# Antibody variants against an excisionase-family DNA-binding domain

The target is an excisionase-family DNA-binding domain from Bacillota: MDDEILTVAQAAAYLKVSDKTVLKWIKNDKLVASLVGRIYRIKLSDINDYLAANSNGKKGVKSK

The starting Fv, with heavy (HC) and light (LC) chains each numbered sequentially: VH: QVQLVQSGAEVKKPGASVKVSCKASGYNFIYHVIHWVRQAPGQGLEWMGYIFPLVSYAKYNEKFKGKATMTSDTSASTAYMELSSLRSDDTAVYYCARALNQEHQYFGYWGQGTTVTVSS VL: DIVMTQSPSTLSASVGDRVTITCKASQSIESLLAWYQQKPGKAPKLLISDASSLQSGVPSRFSGSGSGTEFTLTISSLQPDDFATYFCQQEFSERLTFGQGTKLEIK

All structures and binding outcomes here are computed predictions, and none has been checked by experiment.

## HC p.Tyr57Val

The HC p.Tyr57Val mutant is a poorer predicted binder than the starting design, which remains the baseline. HC Tyr57 rests against Ala9 and Ala13 on a target helix, whereas valine cannot be placed reliably. It may be too short to cover these small hydrophobic residues.

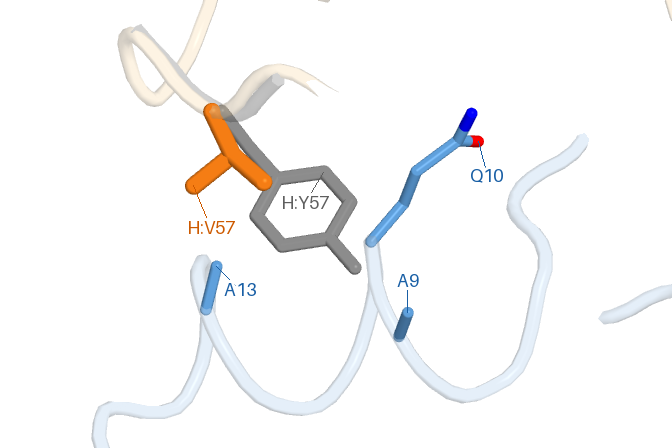
HC p.Tyr57Val, with the old side chain in gray, the new one in orange, and target Ala9, Gln10 and Ala13 in blue. Here and below, any dashes link polar atoms that lie close in one sampled model; the text goes by what most predictions agree on, which may be fewer bonds.

## HC p.Tyr31Phe and HC p.Gln102Ser

Together, HC p.Tyr31Phe and p.Gln102Ser leave the prediction about level. HC Phe31 still lies against target Glu4 and also reaches Leu44. HC Ser102 preserves the packing and backbone hydrogen bond with target Ile5 and adds a hydrogen bond to Glu4. The added contacts bring no evident benefit, and neither mutation is kept.

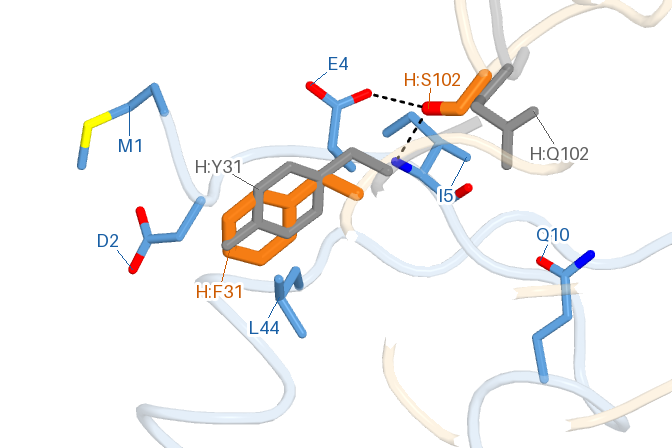
HC p.Tyr31Phe and p.Gln102Ser with target residues including Glu4, Ile5 and Leu44.

## HC p.Tyr50Asn

With HC p.Tyr50Asn the modelled interaction gets weaker, so the baseline stands. HC Tyr50 hydrogen-bonds to target Gln10, while the placement of asparagine is uncertain. Although polar, it probably cannot span the same distance.

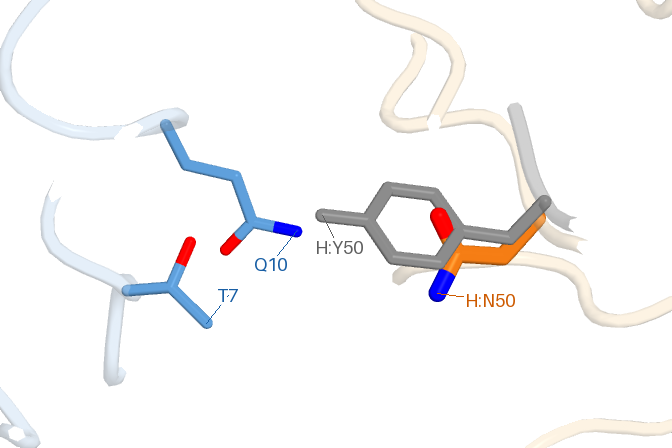
HC p.Tyr50Asn with target Thr7 and Gln10.

## LC p.Ser93Asp

LC p.Ser93Asp comes out ahead in the prediction and becomes the baseline. Serine at this CDR-L3 position only grazes target Arg38 and Ile39. Aspartate packs against Arg38 and forms a salt bridge with it, so charge pairing with this target loop is the likely source of the gain.

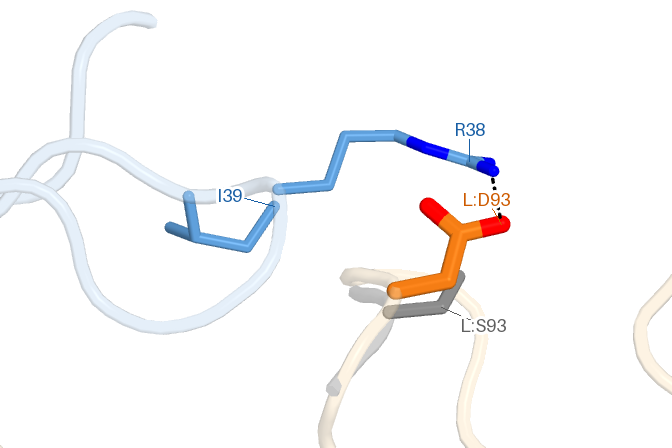
LC p.Ser93Asp with target Arg38 and Ile39.

## HC p.Tyr50Phe and HC p.Tyr57Leu

Combining HC p.Tyr50Phe and p.Tyr57Leu gives a far poorer predicted binder, and both are dropped. In the baseline, HC Tyr50 packs and hydrogen-bonds with target Gln10, and HC Tyr57 covers target Ala9 and Ala13. Neither replacement is positioned with confidence. Losing the hydroxyl at HC position 50 is a plausible cause, although this mutant does not separate the mutations.

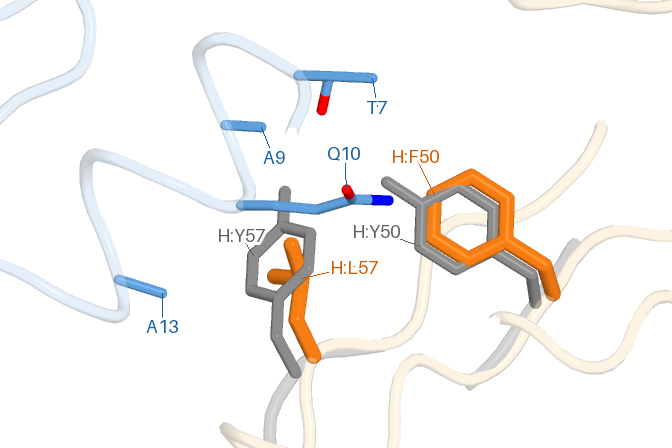
HC p.Tyr50Phe and p.Tyr57Leu with target Thr7, Ala9, Gln10 and Ala13.

## LC p.Gln27Trp

LC p.Gln27Trp makes little difference to predicted binding and is not retained. Like glutamine, the much larger tryptophan only brushes target Arg38 from CDR-L1. Elsewhere, HC Glu103 gains packing against target Ile5, to no apparent advantage.

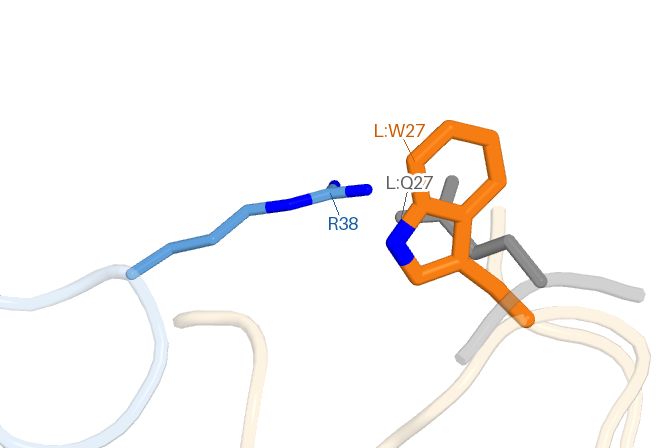
LC p.Gln27Trp with target Arg38.

## HC p.Tyr57Ile and LC p.Gln27Glu

The mutant carrying HC p.Tyr57Ile and LC p.Gln27Glu roughly ties with the baseline in the prediction and is set aside. LC Glu27 turns a marginal contact with target Arg38 into a salt bridge, but HC Ile57 reaches only target Ala13, giving up Ala9. HC Tyr50 and LC Asp93 also lose their packing against target Gln10 and Arg38, respectively. The gain and losses may cancel.

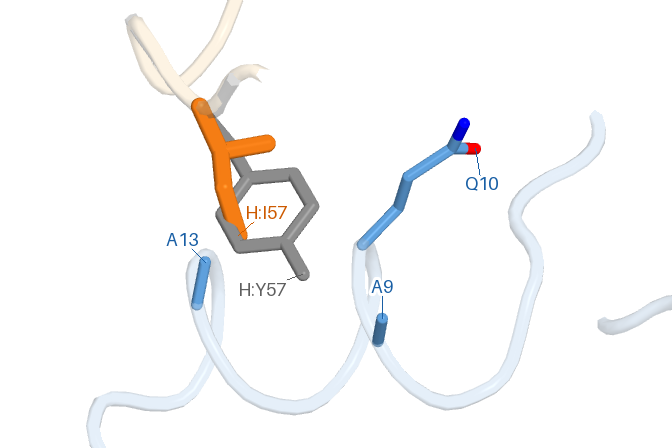
HC p.Tyr57Ile with target Ala9, Gln10 and Ala13.

## HC p.His32Arg and HC p.Tyr57Leu

The modelled interaction gets stronger with HC p.His32Arg and p.Tyr57Leu, and both enter the baseline. HC His32 has no consistent target contact, and arginine just reaches target Glu4, perhaps adding a loose charge attraction. HC Leu57 shifts the packing from target Ala9 and Ala13 to Ala9 and Gln10, which may suit the helix. Neither mutation can be credited alone.

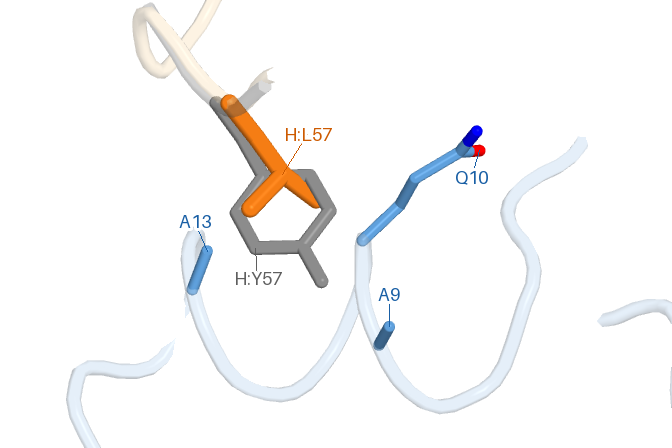
HC p.Tyr57Leu with target Ala9, Gln10 and Ala13.

## HC p.Gln102Phe

Predicted binding is essentially unchanged by HC p.Gln102Phe, so glutamine stays. From CDR-H3, it packs against target Glu4 and Ile5 and hydrogen-bonds to Glu4 and the Ile5 backbone. Phenylalanine loses those bonds but lies across target Asp3, Glu4 and Ile5, and the broader packing may compensate.

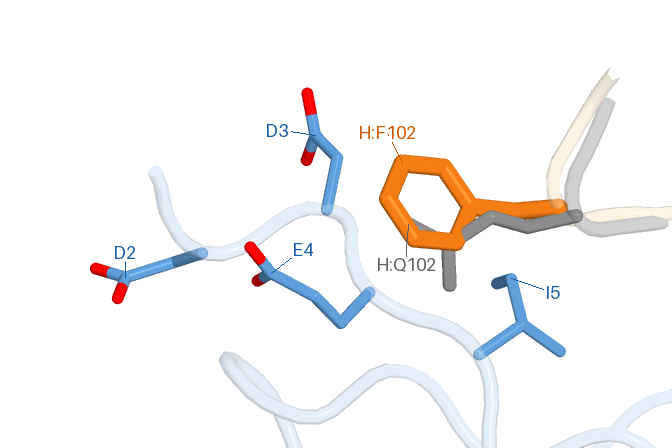
HC p.Gln102Phe with target Asp2, Asp3, Glu4 and Ile5.

## HC p.Phe52Asn

HC p.Phe52Asn comes out far behind in the prediction and is discarded. The CDR-H2 phenylalanine sits against target Leu6 and Gln10, whereas asparagine has no dependable placement. A small polar amide probably cannot replace the ring's hydrophobic surface.

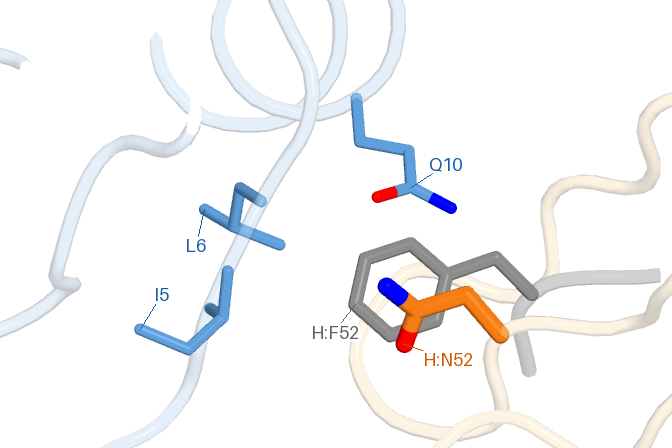
HC p.Phe52Asn with target Ile5, Leu6 and Gln10.

## HC p.Val33Ser

HC p.Val33Ser yields a better predicted binder and is carried forward. Valine in CDR-H1 makes only glancing contact with target Gln10, while serine hydrogen-bonds to it. The small hydroxyl appears to suit this polar residue, which HC Tyr50 already engages.

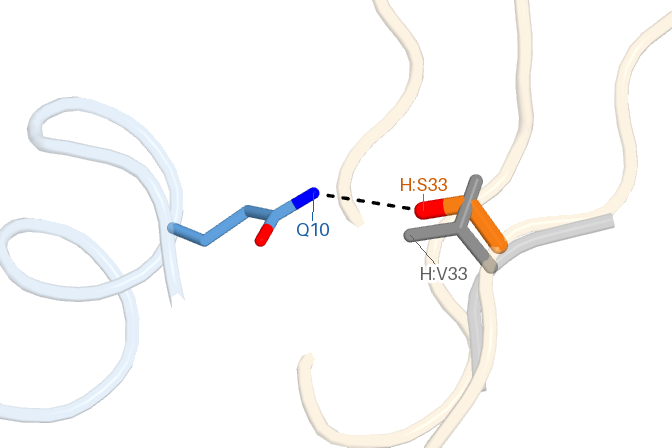
HC p.Val33Ser with target Gln10.

## LC p.Glu91Tyr

With LC p.Glu91Tyr the modelled interaction holds about steady, and the baseline is unchanged. The salt bridge to target Arg41 disappears, and tyrosine merely skims target Ile39. Meanwhile, HC Leu57 gains packing against target Ala13, and HC Gln102 gains a backbone hydrogen bond to target Arg41. These may offset the loss, or the salt bridge may contribute little.

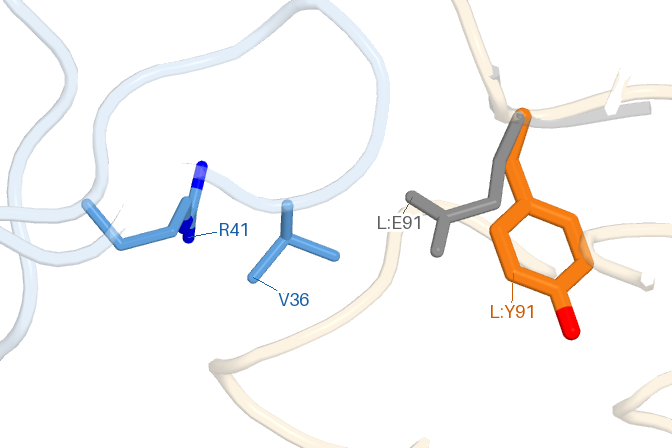
LC p.Glu91Tyr with target Val36 and Arg41.

## HC p.Phe52Thr and LC p.Asp93Glu

Pairing HC p.Phe52Thr with LC p.Asp93Glu makes the modelled interaction much weaker, and neither is kept. HC Thr52 packs and hydrogen-bonds with target Gln10 but loses Leu6, and HC Tyr50 no longer hydrogen-bonds to target Gln10. LC Glu93 preserves aspartate's packing and salt bridge with target Arg38. The contacts and the earlier asparagine mutant point to the missing ring, though a cost from the LC mutation remains possible.

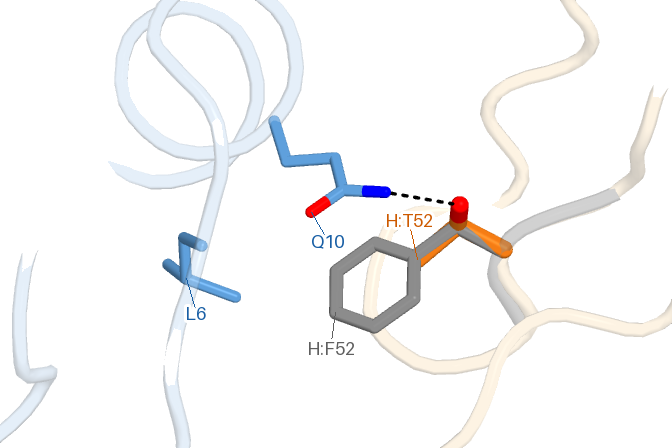
HC p.Phe52Thr with target Leu6 and Gln10.

## HC p.Gln105Phe

HC p.Gln105Phe is about even with the baseline in the prediction and is not adopted. Glutamine scarcely meets target Arg41, while phenylalanine packs against target Ile39 and Arg41. The contacts do not explain why this brings no gain.

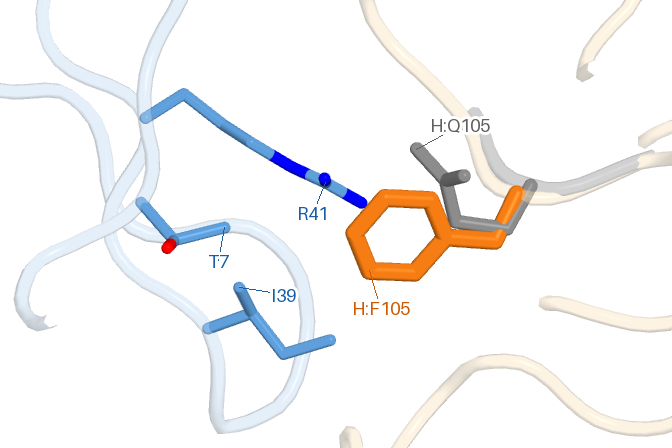
HC p.Gln105Phe with target Thr7, Ile39 and Arg41.

## HC p.Val55Tyr

The HC p.Val55Tyr mutant is a much poorer predicted binder, so valine remains. Both side chains contact target Ala13 and Tyr14. With tyrosine, however, HC Leu54 loses its packing against target Tyr14, and HC Tyr50 loses its hydrogen bond to target Gln10. The extra bulk may disturb how CDR-H2 sits on the helix.

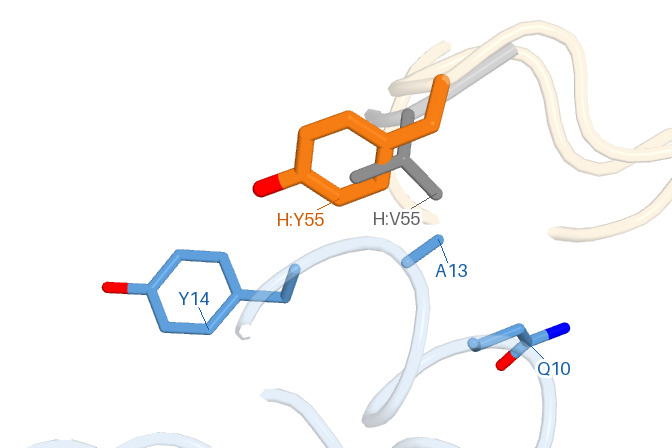
HC p.Val55Tyr with target Gln10, Ala13 and Tyr14.

## HC p.Glu103Gln and LC p.Glu91Ile

HC p.Glu103Gln and LC p.Glu91Ile together come out ahead in the prediction and join the baseline. HC Gln103 keeps the backbone hydrogen bond to target Arg41 but loses packing against Ile5. LC Ile91 gives up the salt bridge to target Arg41 for a faint contact with Ile39. These contacts do not account for the improvement. Removing the carboxylates might lower the cost of burying charge, but neither mutation is tested alone, and tyrosine at LC position 91 removes a charge without benefit.

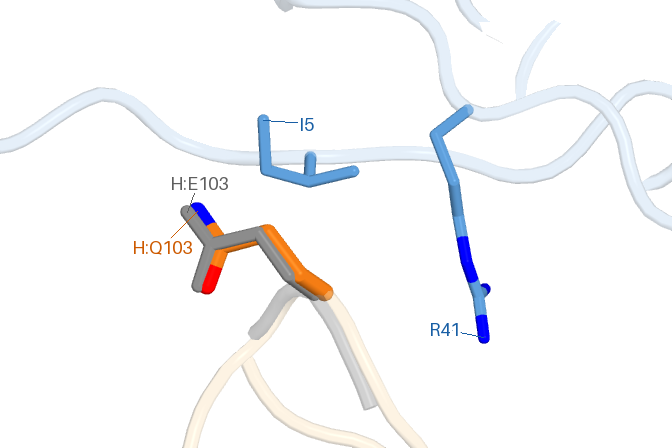
HC p.Glu103Gln with target Ile5 and Arg41.

## HC p.Phe52Val and HC p.Leu57Ser

With HC p.Phe52Val and p.Leu57Ser, the mutant falls far behind in the prediction and is dropped. In the baseline, HC Phe52 covers target Leu6 and Gln10, and HC Leu57 covers target Ala9 and Gln10. The positions of both replacements are uncertain. Shrinking these side chains probably strips away hydrophobic packing, although each mutation's share is unknown.

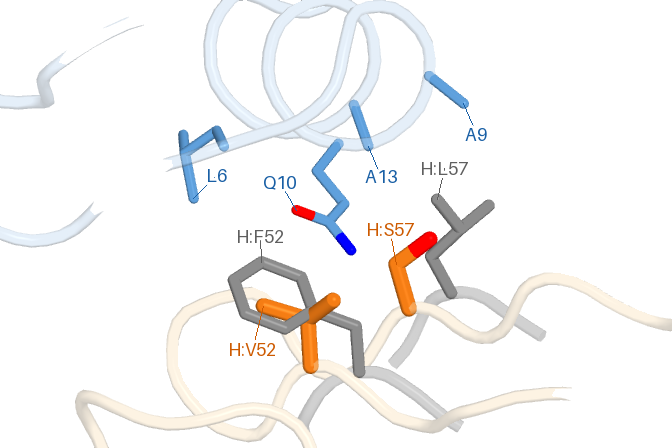
HC p.Phe52Val and p.Leu57Ser with target Leu6, Ala9, Gln10 and Ala13.

## Combined HC p.His32Arg, p.Val33Ser, p.Tyr57Leu and p.Glu103Gln with LC p.Glu91Ile and p.Ser93Asp

The best design overall carries these mutations. It is a far better predicted binder than the starting Fv, and its interface is modelled with confidence.

Its sequence: VH: QVQLVQSGAEVKKPGASVKVSCKASGYNFIYRSIHWVRQAPGQGLEWMGYIFPLVSLAKYNEKFKGKATMTSDTSASTAYMELSSLRSDDTAVYYCARALNQQHQYFGYWGQGTTVTVSS VL: DIVMTQSPSTLSASVGDRVTITCKASQSIESLLAWYQQKPGKAPKLLISDASSLQSGVPSRFSGSGSGTEFTLTISSLQPDDFATYFCQQIFDERLTFGQGTKLEIK

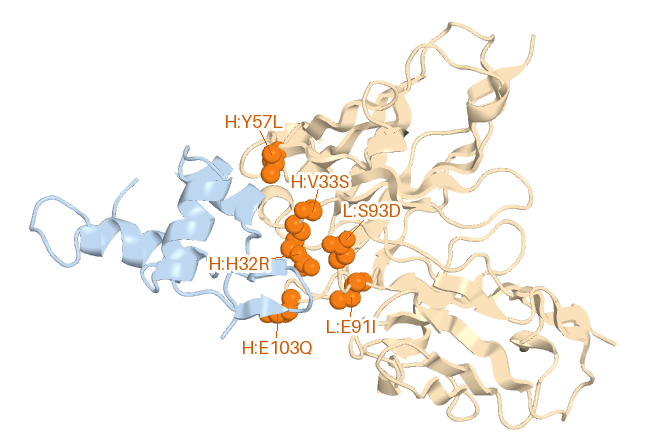
The final complex, with the target in pale blue, the binder in pale orange and side chains that differ from the start as orange spheres.

Around the target helix, the predictions favor an aromatic ring at HC position 52 against target Leu6 and Gln10, with the hydroxyls of HC Tyr50 and Ser33 bonding to that same glutamine. Moderately sized hydrophobic residues, HC Leu54, Val55 and Leu57, cover target Ala9, Ala13 and Tyr14. At target Arg38, the predictions favor an acidic residue at LC position 93, while LC Leu32, Phe92 and Glu94 pack along target Val36 to Ile39.

HC position 102, facing target Glu4 and Ile5, tolerates polar or aromatic side chains. Target Arg41 retains a backbone hydrogen bond from HC position 103 and appears not to need a salt bridge, as neutral HC Gln103 and LC Ile91 are favored as a pair. HC Arg32 is likewise supported only alongside HC Leu57.

The predictions argue against replacing HC Tyr50 or Phe52, putting a short side chain at HC position 57, or adding bulk at HC position 55. Aromatic rings at LC position 27 or HC position 105 bring no predicted advantage.